# Mutational analysis of a minibinder against a Vibrio DNA alkylation repair enzyme

The target was a DNA alkylation repair enzyme from Vibrio, or possibly one domain of it. Its site was mostly helical, with exposed aromatic and aliphatic side chains among charged residues.

Target sequence: MHDWSLEVKQALEPLKNNDNAIFMKAYMRDQYAFYGIQSGPRRDALKTLFSKQHLPKLDELADIVDELWSLPQREYQLVAVDLLIKQKKVLPESFLHHVERWIRQSHGGTQ

Starting binder, 82 residues: EEEEEEFEELFGFDFDDLDEDEEEEARSARRKARRLARRRGADEAKDDLIREIREELSRSPGSFSYLIYFVAFFINIAPLVQ

Here is the predicted structure of the unmutated complex.
């Protein structure tokens, strides 16, 4: 697992909030596991990792998103999308194959 | 409307760096993602999303930013309409 992905796990794991996790899971109709981390605290915890100096290299980006996409808690998929938004201007057109894979692997209402 | 604000506090993405043109692209992507998510079951919606992405890229190869917004909004919207 890439260091960037491991640092995301290390930043988010201590922020678990069981009451929020129950609420967020019910909000999404029990389709996903959650730590219970809302968007504000999530972004605050990852601010250093999303700084220009710490962003992953482009050639690692697809692997890092794949790693986050495969983790059980939905907050990891939300982080993966935030990373793609951050890097949107540098994505090559060859990334289309990765985007299609991630859409197919998403848990958008069916398992 | 108040529920949409709560939704963004729980699950929202970071769109803070967008300029006015990019904000309009994101709003357009959000509307299209919502329409697509409501059409059918989740597997059909994913197939339709992929087809739409391929069509958009064939018309405008430089539109990858729009497609990332489209995916972002689809991922957050589709679970709620299933």
């Amino acid at each position: 697992m890439h260091d960037w992905s491991l640092e995301v796990k290390q930043a988010l794991e201590p922020l678990k909030n069981n009451d929020n996790a129950i609420f967020m899971k019910a909000y999404m109709r029990d389709q996903y596991a959650f730590y219970g981390i809302q968007s504000g605290p999530r972004r605050d915890a990852l601010k250093t990792l999303f700084s220009k100096q710490h962003l992953p290299k482009l050639d690692e980006l697809a692997d890092i998103v794949d790693e986050l996409w495969s983790l059980p808690q939905r907050e990891y998929q939300l982080v993966a999308v935030d990373l793609l938004i951050k890097q949107k201007k540098v994505l090559p057109e060859s990334f289309l194959h990765h985007v299609e894979r991630w859409i197919r692997q998403s848990h958008g209402g069916t398992q | 409307e108040e529920e949409e604000e709560e939704f963004e506090e729980l699950f929202g993405f970071d769109f803070d760096d967008l300029d006015e043109d990019e904000e309009e692209e994101a709003r357009s992507a959000r509307r299209k993602a919502r329409r697509l998510a409501r059409r059918r079951g989740a597997d059909e919606a994913k197939d339709d999303l992929i087809r739409e992405i391929r069509e958009e890229l064939s018309r405008s190869p430089g539109s990858f930013s729009y497609l990332i917004y489209f995916v972002a909004f689809f991922i957050n919207i589709a679970p709620l309409v299933q």

All gains, losses and unchanged outcomes described here, like the structures behind them, were computed rather than measured. Each variant was made from the current lead, and its mutations were carried forward only if it came out ahead.

## The central loop and helix 4

F13N came out behind the starting design in the prediction. In the loop after binder helix 1, F13 had rested against target L78, V81, D82 and I85. Asparagine hydrogen-bonded to D82 and the L78 backbone but no longer packed against L78, and nearby backbone bonds to target S39 shifted. The new polar contacts apparently could not replace an aromatic ring on this largely hydrophobic patch.

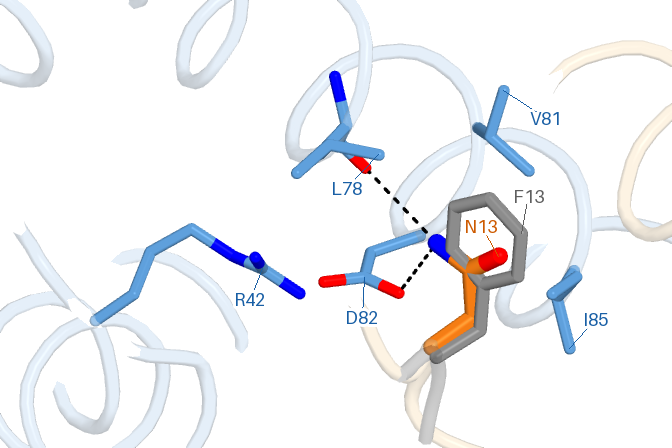
F13N with target R42, L78, V81, D82 and I85, showing the old side chain in gray, the new one in orange and target residues in blue. Here and below, any dashes link polar atoms that lie close in one sampled model; the text counts only contacts that most of the models share.

V81Y, in binder helix 4, came out ahead and became the current lead. Neither valine nor tyrosine held a lasting contact with the target, and binder L80 lost its packing against target M28. The contacts did not explain the gain.

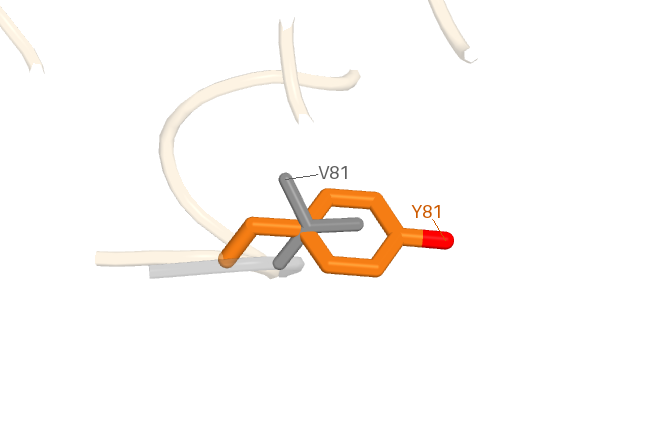
The binder mutation V81Y, with no target residue near enough to be drawn.

The prediction put F73Y behind the current lead. This helix 4 position made no consistent target contact with either side chain, so the interface offered no reason for the cost of the added hydroxyl.

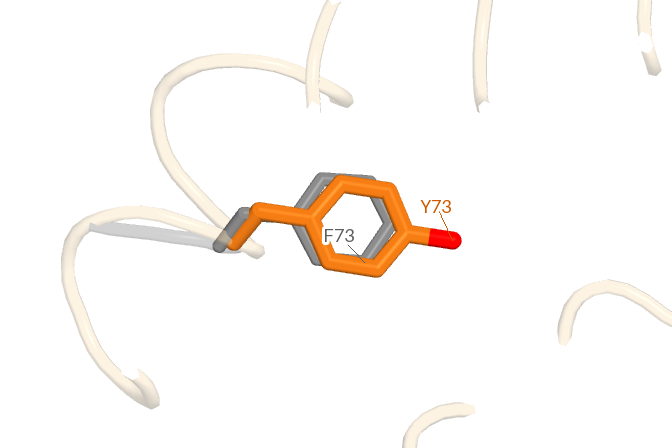
F73Y, with no target residue within drawing range.

A72E fell far behind. The helix 4 alanine had grazed target V81 and I85, whereas glutamate found no stable partner. Contacts along the helix rearranged, with binder F64 moving from target L91 to K88. A larger, charged side chain was probably hard to accommodate beside this nonpolar surface.

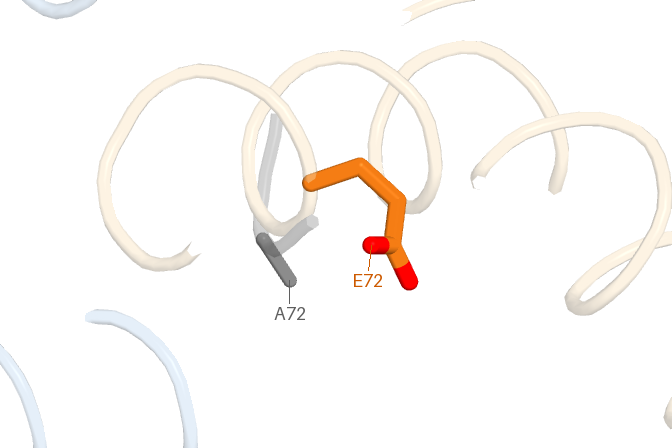
A72E, with the old binder laid onto the new pose and no target residue close enough to draw.

F11Y+P79W also came out far behind. Binder F11, in helix 1, had nestled among target M24, Y27, M28, F34 and L78, while P79, in helix 4, had lain against target M28 and Y32. The variant could not be placed reliably on the target, leaving its contacts unknown. Either enlargement could have disturbed a close fit.

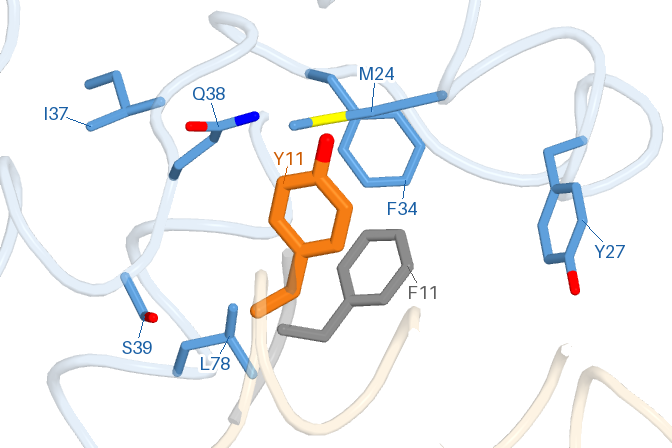
F11Y with target M24, Y27, F34, I37, Q38, S39 and L78.

With L49I+A72V, the design again trailed by a wide margin. In binder helix 3, isoleucine kept only marginal contact with target I103. V72 now pressed against target V81 and I85, but the salt bridge from binder D14 to target R43 was lost. Together with A72E, this suggested little spare room at position 72, although L49I may have shared the cost.

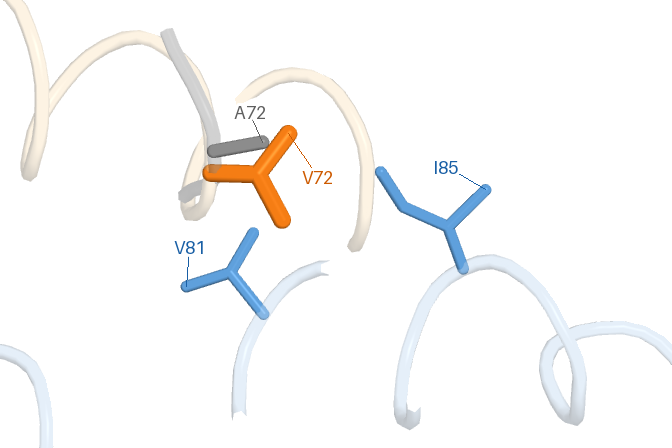
A72V with target V81 and I85.

## The hydrophobic face of helices 3 and 4

I53M+F64M came out ahead in the prediction and was carried forward with V81Y. In helix 3, M53 settled against target L96, V99 and I103, where isoleucine had only brushed L96 and I103. In helix 4, M64 kept target L91 and exchanged F95 and L96 for E93, while binder V71 gained target V99. Flexible methionines may have fitted this surface better, but neither mutation was tested alone.

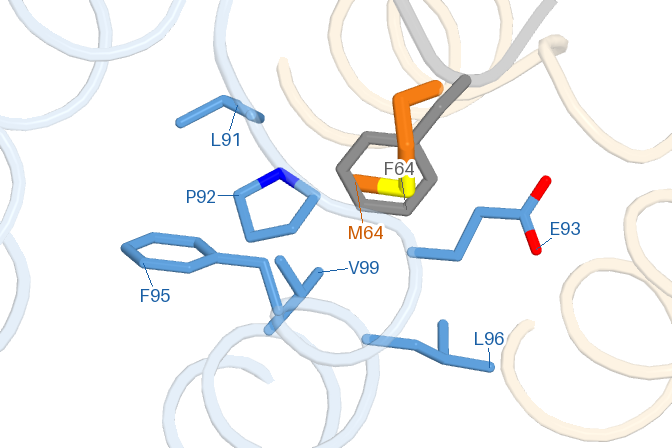
F64M with target L91, P92, E93, F95, L96 and V99.

L49F finished about level with the current lead and was not kept. Phenylalanine met target I103 as leucine had, but binder M53 lost I103 and binder V71 lost target V99. The larger ring seemed to displace neighboring contacts without a net benefit.

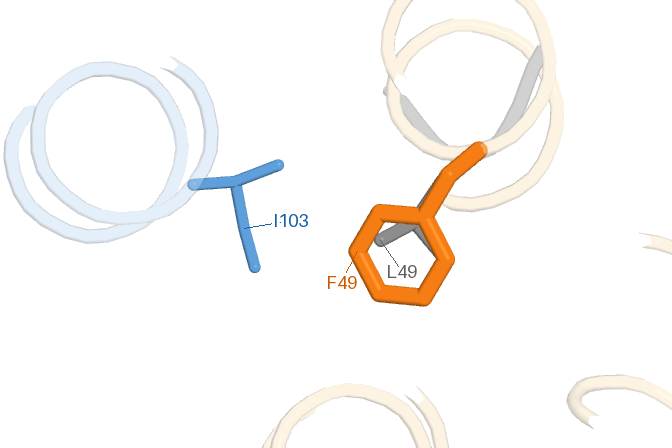
L49F with target I103.

## The interface rim

E9K+L80A came out behind. Position 9, in binder helix 1, kept its main-chain hydrogen bond with target S39 despite the charge reversal. In helix 4, A80 retained a backbone bond to target R29 but lost leucine's contact with Y27. That loss, or a lysine placed near the target's basic R42 and R43, could have been responsible.

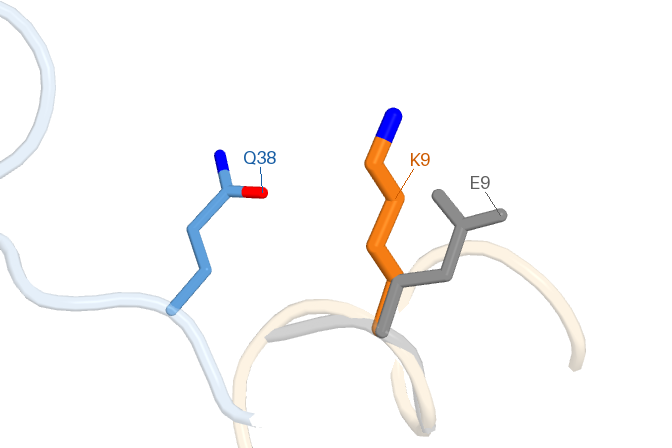
E9K with target Q38.

The prediction placed L18Y far behind. This binder loop leucine had lightly touched target K88, and tyrosine made no persistent contact. Contacts elsewhere were gained, including binder I68 with K88, so the large drop had no evident explanation at the interface.

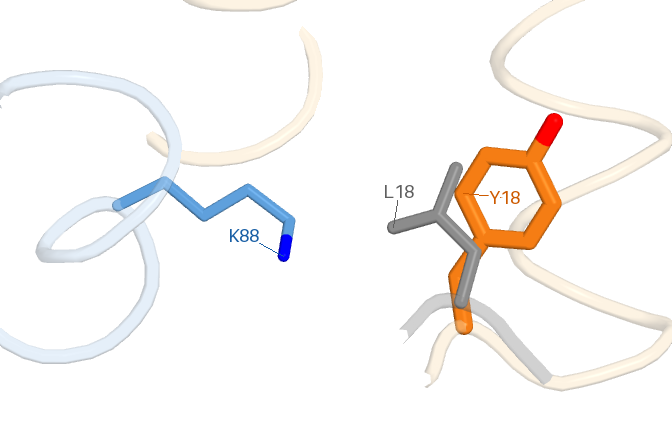
L18Y with target K88.

D43E+Q82N left the prediction essentially unchanged, and the current lead stood. E43, in binder helix 3, only just reached target R104. At the binder's C-terminus, N82 kept contact with target Q31 and added hydrogen bonds to Q31 and R29, while binder V71 lost target V99. Polar bonds at a chain end may have been worth little in competition with water.

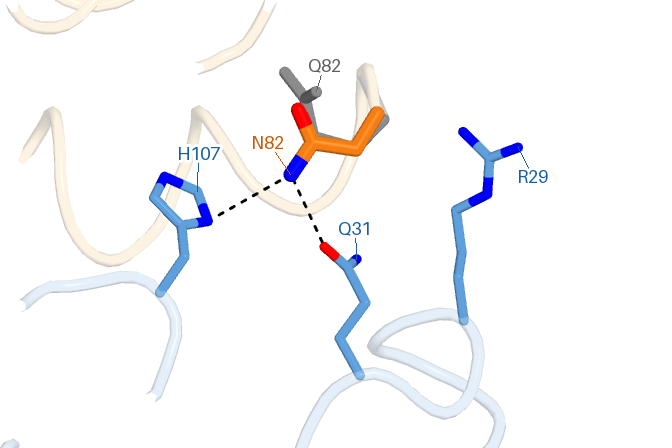
Q82N with target R29, Q31 and H107.

## Helix 3 and the end of helix 4

I50E+I75W landed behind the current lead. In helix 3, E50 formed a salt bridge with target R104 but gave up isoleucine's packing against E100 and I103. In helix 4, W75 kept target W69 and spread across R74, Q77, L78 and V81. The loss at position 50 may have outweighed that broader contact, though the tryptophan could itself have been unfavorable.

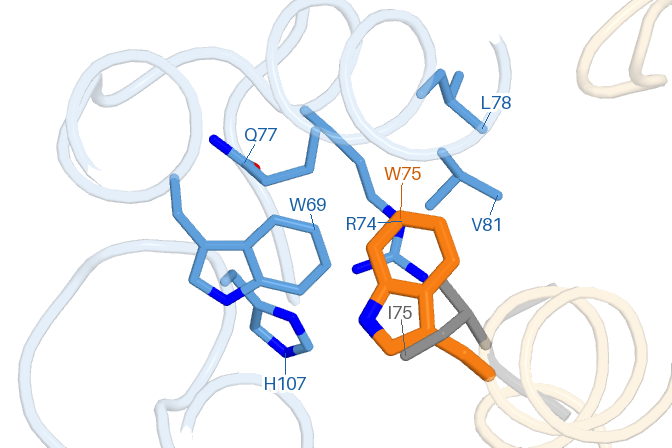
I75W with target W69, R74, Q77, L78, V81 and H107.

P79G+L80A came out far behind. Both binder positions kept their backbone hydrogen bonds, to target Q31 and R29 respectively, but packing against Y27, M28 and Y32 disappeared. Binder I75 also lost its backbone bond to target R74. Reduced nonpolar contact and the flexibility of glycine plausibly loosened this end of helix 4.

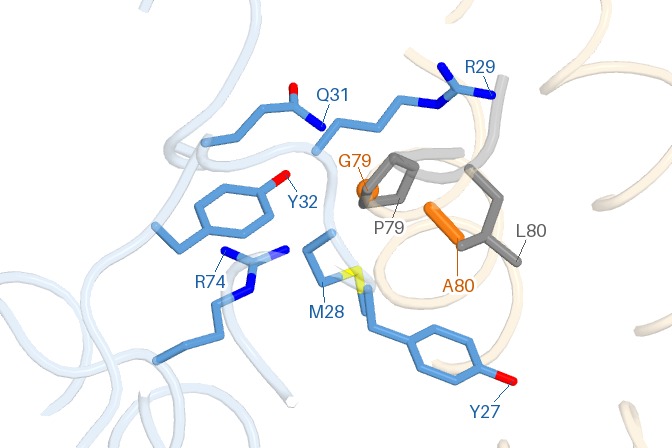
P79G+L80A with target Y27, M28, R29, Q31, Y32 and R74.

G12D+I50V trailed in the prediction. In the binder loop, D12 kept glycine's backbone bond to target R42 but not to S39, and neighboring F11 lost target L78. The shorter V50 still met target E100 and I103 but no longer R104. Aspartate may have distorted a turn suited to glycine, although its effect could not be separated from that of I50V.

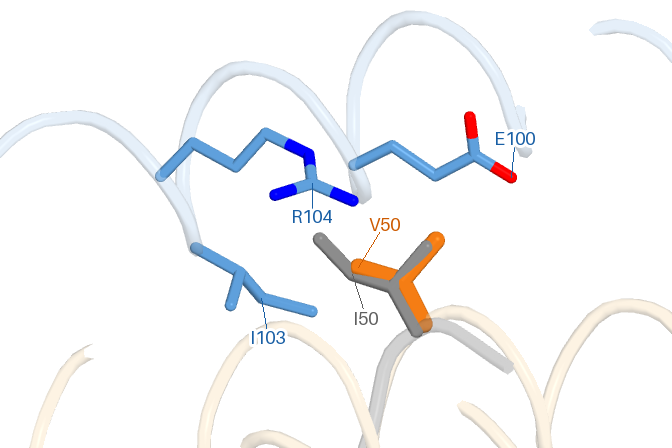
I50V with target E100, I103 and R104.

## The patch around target Y27 and the adjoining binder loop

F7L+D48A came out ahead, and both mutations joined the current lead. In helix 1, L7 only skimmed target Y27 and M28, against which phenylalanine had packed. Position 48, in helix 3, had no regular target partner before or after. Binder L10 gained a main-chain bond with target S39, but that bond had also appeared in variants that fell behind. Alanine's preference for helices may have helped, yet the contacts neither explained the gain nor assigned it to one mutation.

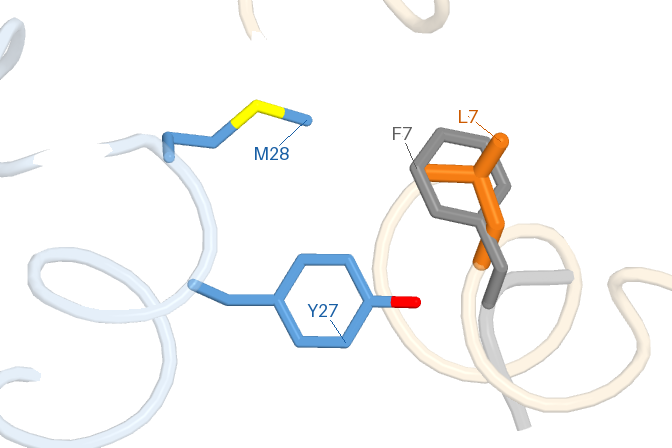
F7L with target Y27 and M28.

F13W+R54K dropped far behind. W13 retained phenylalanine's partners and added a hydrogen bond to the target L78 backbone, while K54, in helix 3, preserved the salt bridge with target E100. However, binder D14 lost its backbone bond to target D82, and binder D17 its salt bridge with target K86. The bulkier ring may have displaced the loop, though a cost from R54K could not be excluded.

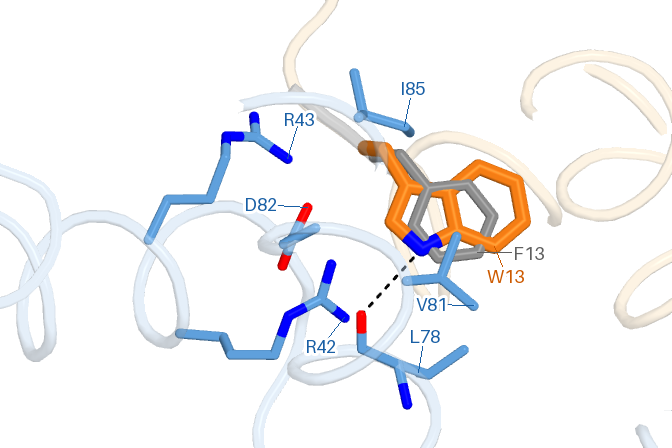
F13W with target R42, R43, L78, V81, D82 and I85.

P79G+L80A, repeated on the lead that now carried F7L+D48A, came out behind. G79 again lost target M28 and Y32. This time A80 stayed against target Y27, and binder L7 packed there too, which may explain why the setback was smaller than before.

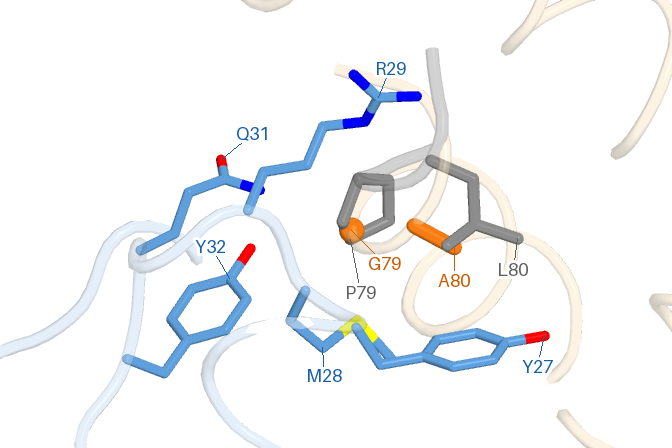
P79G+L80A with target Y27, M28, R29, Q31 and Y32.

## The interface as a whole

The best design carried F7L+D48A+I53M+F64M+V81Y. It came out far ahead of the starting design in the prediction, and its interface was modelled with confidence.

Final binder: EEEEEELEELFGFDFDDLDEDEEEEARSARRKARRLARRRGADEAKDALIREMREELSRSPGSMSYLIYFVAFFINIAPLYQ

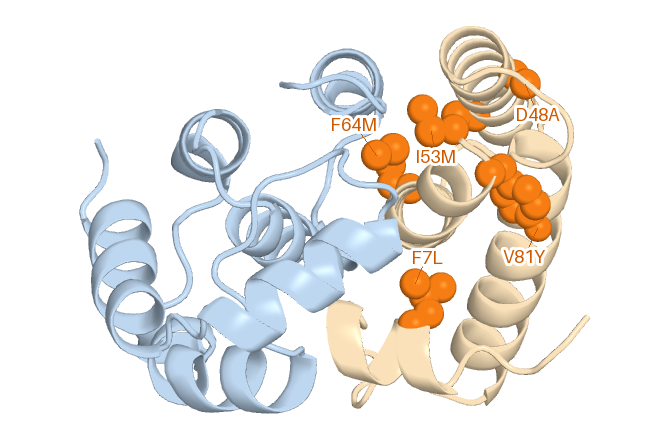
The final complex, with the target in pale blue, the binder in pale orange and side chains that differ from the start as orange spheres.

The predictions favored closely fitted nonpolar side chains across the site. Binder L10, F11, P79 and L80 covered the target patch around Y27 and M28. Binder F13, F15, I68 and I75 met the target helix from L78 to I85. Binder L49, I50, M53, L57, M64 and V71 lined the target stretch from L91 to R104, where methionines at 53 and 64 were favored as a pair.

Complementary charges bordered these patches. Binder D14, D16, D17 and E22 paired with target R43, K86, K88 and K89, and binder R54 with target E100. The binder backbone from E9 to G12 supplied hydrogen bonds to target S39 and R42.

The predictions favored keeping phenylalanine at binder position 13 and a small, uncharged alanine at 72, and disfavored tyrosine at 18 and 73. On the weaker evidence of paired mutations, they also favored retaining F11, G12, I50, P79 and L80, and avoiding trimmed side chains at the end of helix 4. Extra hydrogen bonds or bulk did not reliably help, particularly where existing packing or salt bridges were lost, whereas V81Y and F7L+D48A were favored without adding any side-chain contact with the target.